# A minibinder for a Microbulbifer DUF4174 domain-containing protein

The starting design is a 71-residue, three-helix minibinder that lays its second helix across the target, a DUF4174 domain-containing protein from Microbulbifer. All structures and binding outcomes described here are computed predictions, not measurements.

Target sequence: MRKFIFFIMIIFTSHTLIAEEDTVNNLNGFQWKNRILLLNNPTKAPETMQSLLKLGPQFAERNLLWFVFTKGNIETNYPGKITSDFGTNIKEKFFKGDGEQVVLIGKDGGVKYRSVKYAPREIFRRIDSMPMRQQEAQDNSSP

Starting binder: SDAEFRRIYEEAKALQRRYDAGDGSPGEQDEIAFQILRDLIQLRKLYNRMPSSEKQRLLQELRREDPELIS

Along helix 2, the binder's F34, L37, L40 and I41 meet a hydrophobic surface that includes target F4, I11, P46, M49, L53 and W66. The binder's R44, K45 and R49 hydrogen-bond to the target's backbone, while its F5, Y47, L59, L62 and I70 surround target F12.

Each variant is compared with its parent, the best design so far. Edits, always in the binder, carry forward only when they improve on that parent.

## I41→V/K45→E

I41→V/K45→E is expected to hurt greatly. In the parent, I41 touches target L53 and W66, and K45 hydrogen-bonds to the backbone of target T76 and Y78. The variant has no reliable placement. Glutamate cannot donate those bonds, a plausible cause, although the two edits are not separated.

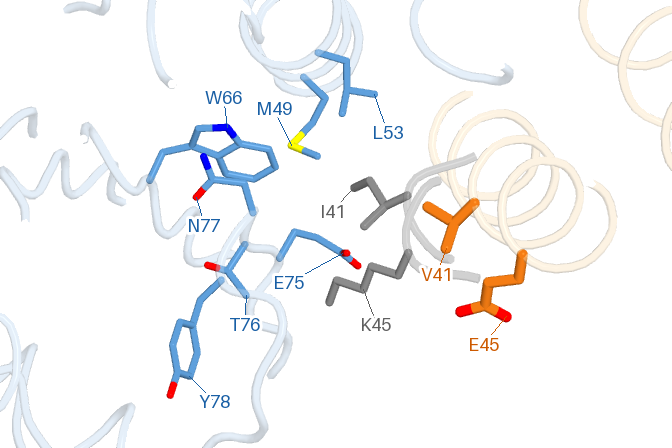
I41→V/K45→E near target L53, W66, T76 and Y78, with old side chains gray, new ones orange and target residues blue. These views use one predicted model apiece and draw its polar contacts as dashes; the discussion ignores those that don't recur across predictions.

## R38→M

With R38→M, the design is predicted to bind much more weakly. R38 on helix 2 rests against target E75, and with methionine no convincing complex forms. A positive charge beside that glutamate probably matters.

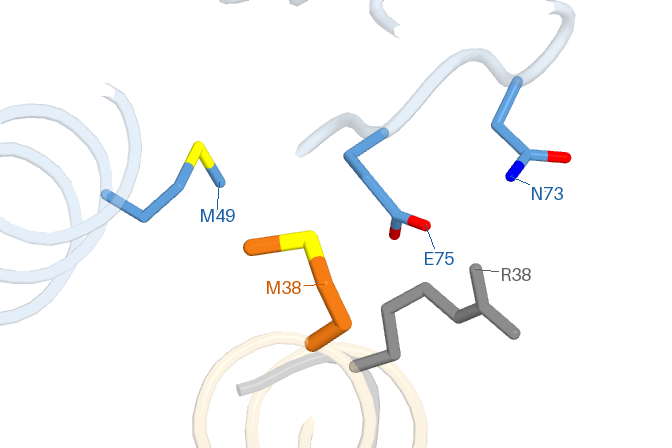
R38→M beside target M49, N73 and E75.

## I70→W

I70→W, in the binder's tail, is expected to hurt. Isoleucine touches target F12, whereas tryptophan finds no lasting partner, perhaps because it is too bulky. A new contact between binder L37 and target L53 does not compensate.

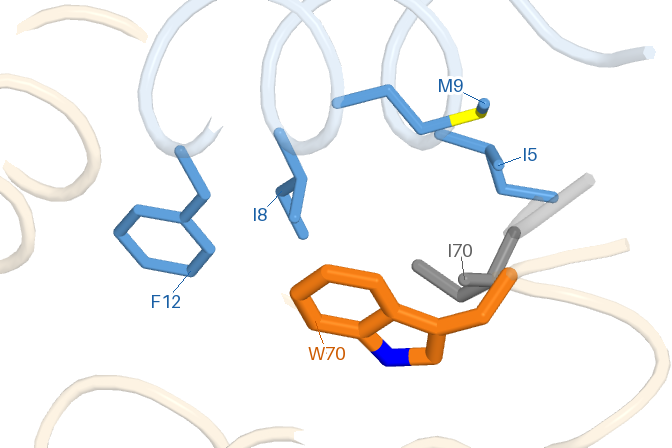
I70→W with target I8, M9 and F12.

## F5→M/I41→R

Much weaker binding is predicted for F5→M/I41→R. The parent's F5 meets target F12, and its I41 meets target L53 and W66; the variant cannot be placed with confidence. Burying a charge at 41 is likely costly, and losing the ring may add to the damage.

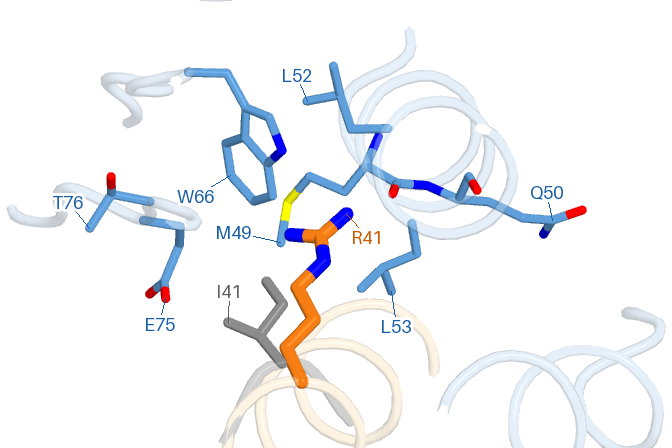
I41→R near target L53 and W66, with the variant laid onto the parent's pose.

## K55→D

K55→D leaves predicted binding about the same. Neither residue at this helix 3 position holds on to the target, which may explain why charge reversal is tolerated. Binder Y19 loses target R2 at no evident cost.

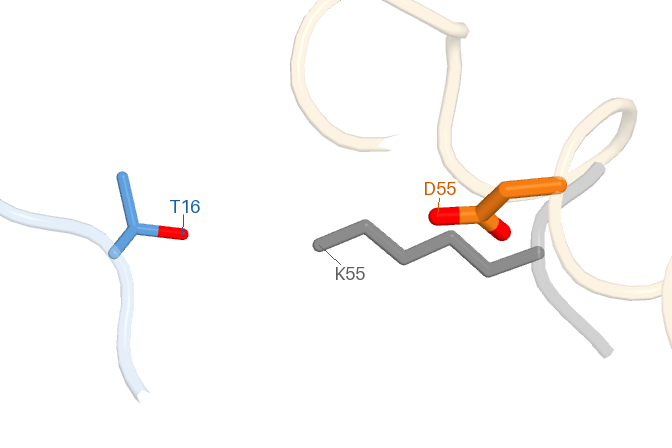
K55→D with target T16.

## F5→R/R44→Y

F5→R/R44→Y is predicted to bind more weakly. Position 5 lets go of target F12. Y44 touches target I11 and N77 but lacks arginine's hydrogen bonds to the backbone of target I10 and L53. Either loss could outweigh the gains elsewhere, which include a bond from binder K55 to target T16.

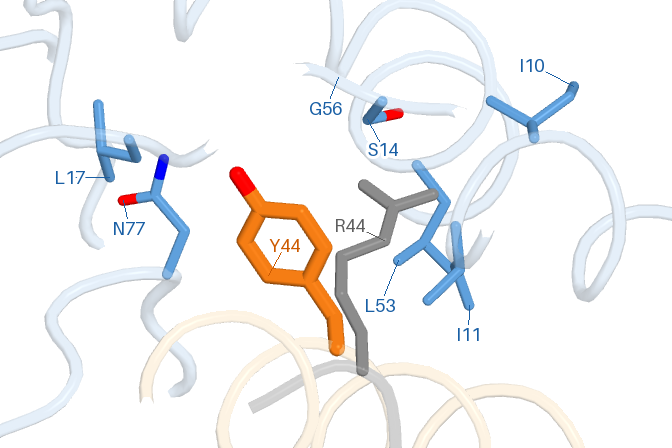
R44→Y among target I10, I11, L53 and N77.

## L37→K

L37→K is expected to hurt badly. Leucine sits midway along helix 2 among target F4, P46, M49 and Q50, and the lysine variant has no dependable bound arrangement. This largely nonpolar pocket presumably cannot repay the cost of stripping water from a charge.

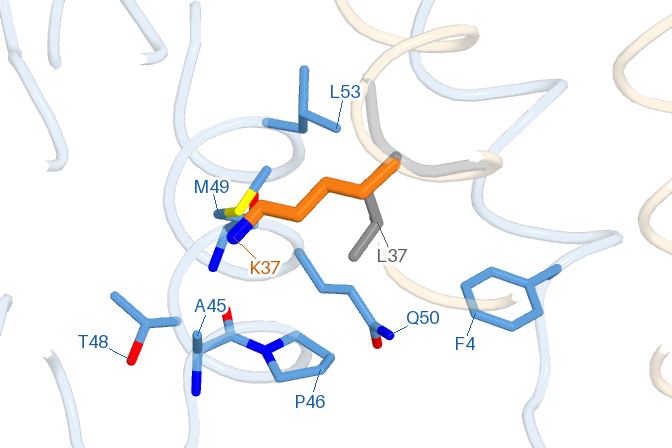
L37→K among target F4, P46, M49 and Q50, with the variant overlaid on the parent's pose.

## I70→L/S71→Q

Little change is expected from I70→L/S71→Q. Leucine keeps the tail against target F12, and glutamine only grazes target M9, as serine does. Contacts from binder Y19 to target R2 and binder F34 to target A45 lapse without apparent penalty.

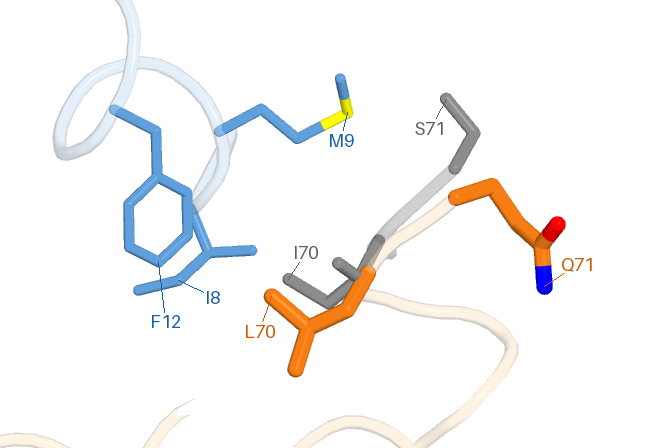
I70→L/S71→Q beside target I8, M9 and F12.

## I41→V/N48→G

I41→V/N48→G is predicted to bind more tightly and becomes the parent. Valine retains target L53 and W66, glycine gives up asparagine's faint touch on target S14 and H15, and binder A33 gains target P46. Smaller side chains may let helix 2 settle better, but neither edit can be credited alone. Since valine is acceptable here, suspicion for the earlier I41→V/K45→E result falls on the glutamate.

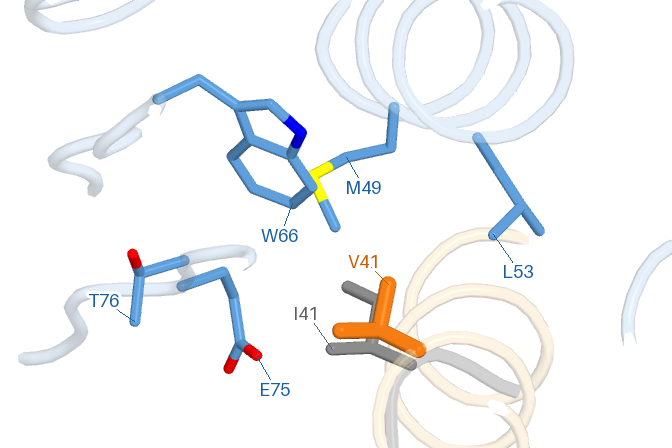
I41→V with target M49, L53 and W66.

## F34→R/L40→I

A large loss in binding is predicted for F34→R/L40→I. In the parent, F34 covers target A45, M49 and T70, and L40 meets target F7, I8 and I11. The variant's position is uncertain. A charge on the first patch, or altered branching against the second, could unseat helix 2.

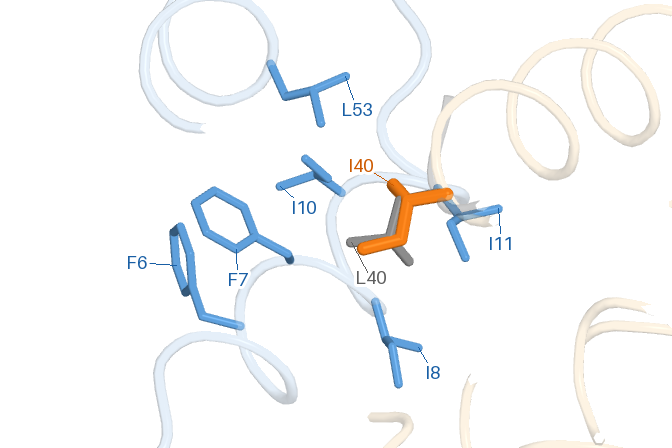
L40→I among target F7, I8 and I11.

## F34→Y

F34→Y is expected to help and is carried forward. The ring stays on target A45 and M49 while trading target T70 for P46. Tyrosine preserves aromatic packing and adds a hydroxyl, but no new hydrogen bond appears, so the contacts do not fully explain the gain.

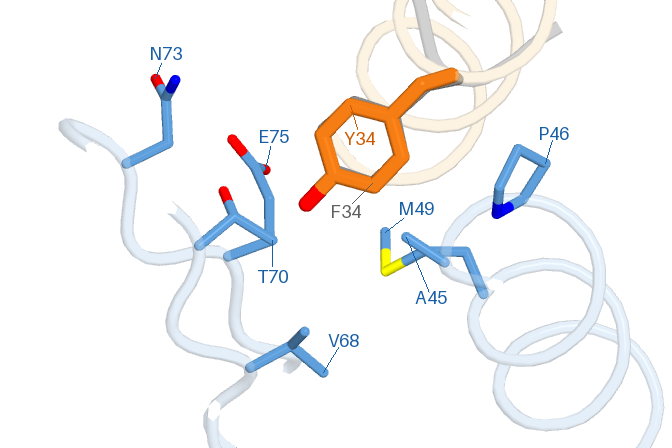
F34→Y near target A45, P46, M49 and T70.

## Y47→F/L69→F

The Y47→F/L69→F variant is predicted to bind more weakly. On helix 2, position 47 keeps target F12 but loses I11; in the tail, position 69 shifts from target I5 to I8. Either change in packing may be responsible, despite a new bond from binder Y19 to the backbone of target M1.

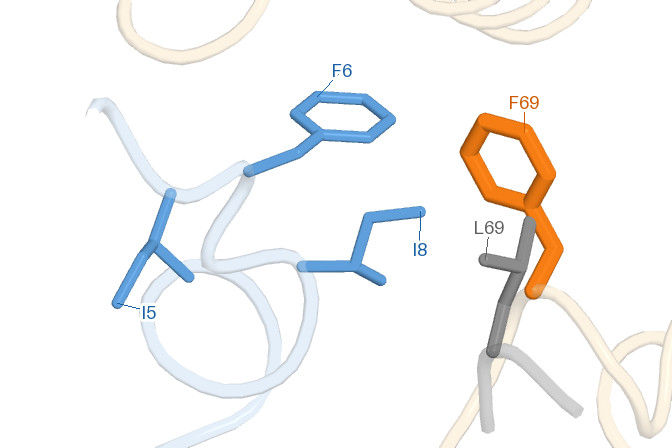
L69→F beside target I5, F6 and I8.

## Y9→R

Y9→R, on helix 1, is expected to hurt. Tyrosine lies against target I8, while arginine makes no stable contact. Binder Y19 also loses target F4, and binder L40 loses target I8 and I11, suggesting that the ring supports the packing around it.

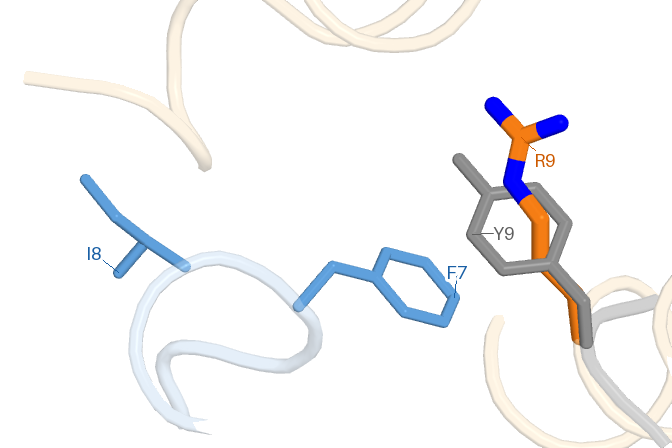
Y9→R with target F7 and I8.

## K13→L/K45→I

K13→L/K45→I is predicted to bind far more weakly. Position 13, previously free, only brushes target I8. I45 touches target N77 and P79 but cannot replace lysine's bonds to the backbone of target T76 and Y78, and binder R38 loses its bond to target N73. Removing K45 is again the likelier cause, though it is not isolated.

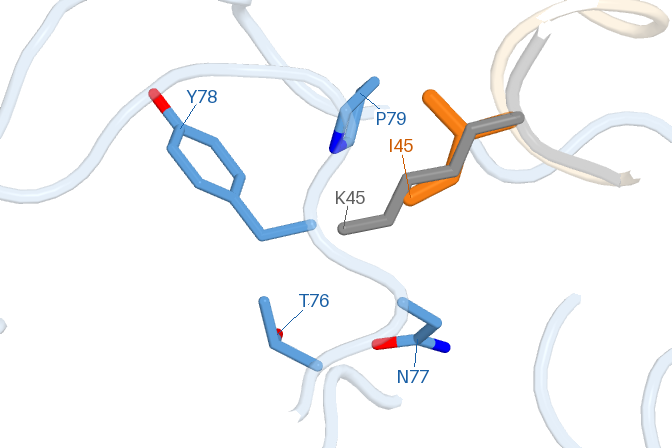
K45→I alongside target T76, N77, Y78 and P79.

## L69→R

L69→R is expected to be roughly neutral. Leucine's packing against target I5 gives way to glancing contact with target I5 and M9. This tail position probably lies near enough to solvent to accept a charge.

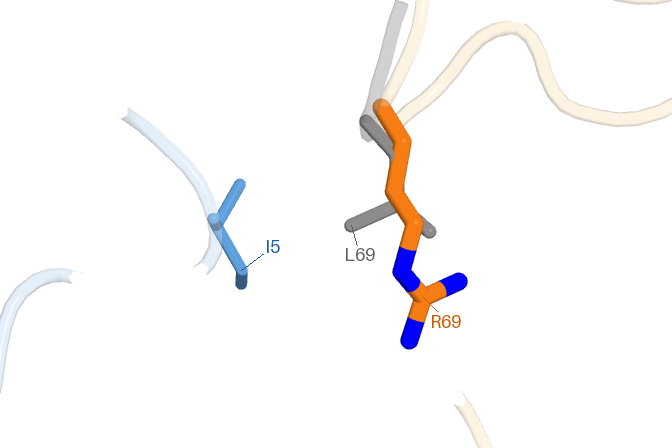
L69→R beside target I5.

## L40→W/S71→I

Weaker binding is predicted for L40→W/S71→I. Position 40 keeps target I8 and I11 but loses target L53, which binder L37 picks up; position 71 still only skims target M9. Binder L43, R44 and I70 lose target I11, H15 and M9, respectively, so the large indole may be wedging the surfaces apart.

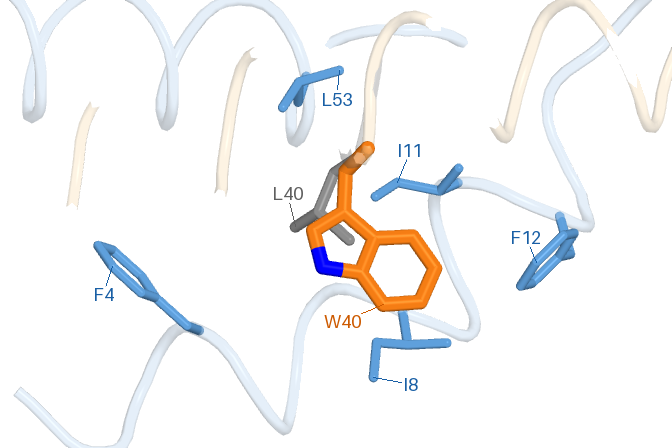
L40→W among target I8, I11 and L53.

## K13→F/I70→L

K13→F/I70→L is expected to hurt. The edited sites offer little explanation: position 13 remains unengaged, and position 70 keeps target M9 and F12. Elsewhere, binder L69 gains target I8, but binder Y19, A33 and L37 all lose target F4. The earlier tolerance of L70 hints at an indirect effect of binder F13.

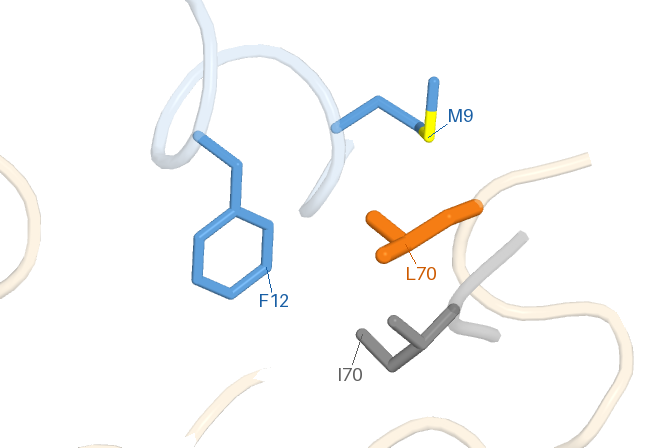
I70→L near target M9 and F12, with the parent laid onto the variant's pose.

## D30→Y

With D30→Y, the design is predicted to bind more tightly, and the edit is kept. Aspartate, early in helix 2, hardly reaches target P46. Tyrosine rests against that proline and hydrogen-bonds to the backbone of target A45. Binder Y34 leaves target P46 to touch and hydrogen-bond with target T70, while binder Y19 loses target F4. The longer aromatic side chain appears to extend the interface.

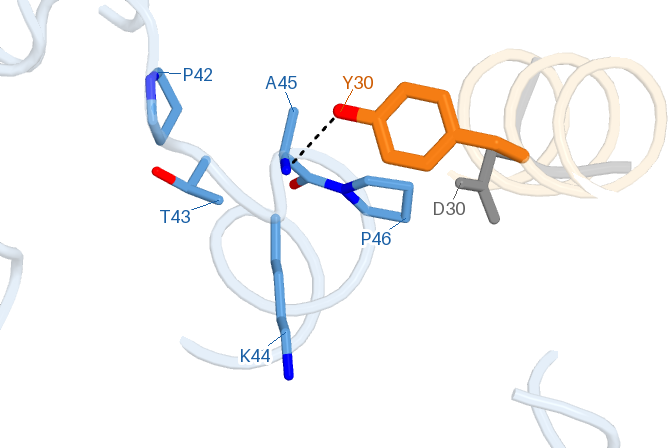
D30→Y beside target K44, A45 and P46.

## The combined design: D30→Y/F34→Y/I41→V/N48→G

The best design overall carries these four edits, all on helix 2, and is predicted to bind far more tightly than the start, with a confidently modelled interface.

Final binder: SDAEFRRIYEEAKALQRRYDAGDGSPGEQYEIAYQILRDLVQLRKLYGRMPSSEKQRLLQELRREDPELIS

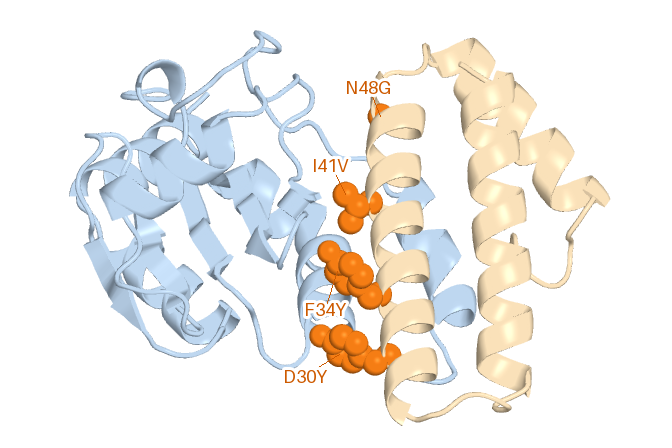
The whole final complex, with the target pale blue, the binder pale orange and side chains that differ from the start as orange spheres.

## What this target wants from a binder

The predictions favor a helix with a nonpolar middle and hydrogen-bonding groups on either side. Modest aliphatic residues, binder L37, L40 and V41, suit the surface formed by target F4, I8, I11, M49, L53 and W66. Tyrosines at binder positions 30 and 34 combine packing with hydrogen bonds around target A45, P46 and T70. Positive side chains are favored at 38, facing target E75, and apparently at 44 and 45, where they bond to the target's backbone. Binder Y9 covers target I8, while binder F5, Y47 and an isoleucine or leucine at 70 enclose target F12.

Binder positions 55 and 69 tolerate the charge changes tried, and 48 accepts glycine. The predictions argue against charge at 9 or 37, tryptophan at 70, and methionine in place of R38. Less directly, because the evidence comes from paired edits, they also disfavor charge at 5, 34 or 41, extra bulk at 40, hydrophobic residues at 13, and giving up the backbone hydrogen bonds made by R44 and K45.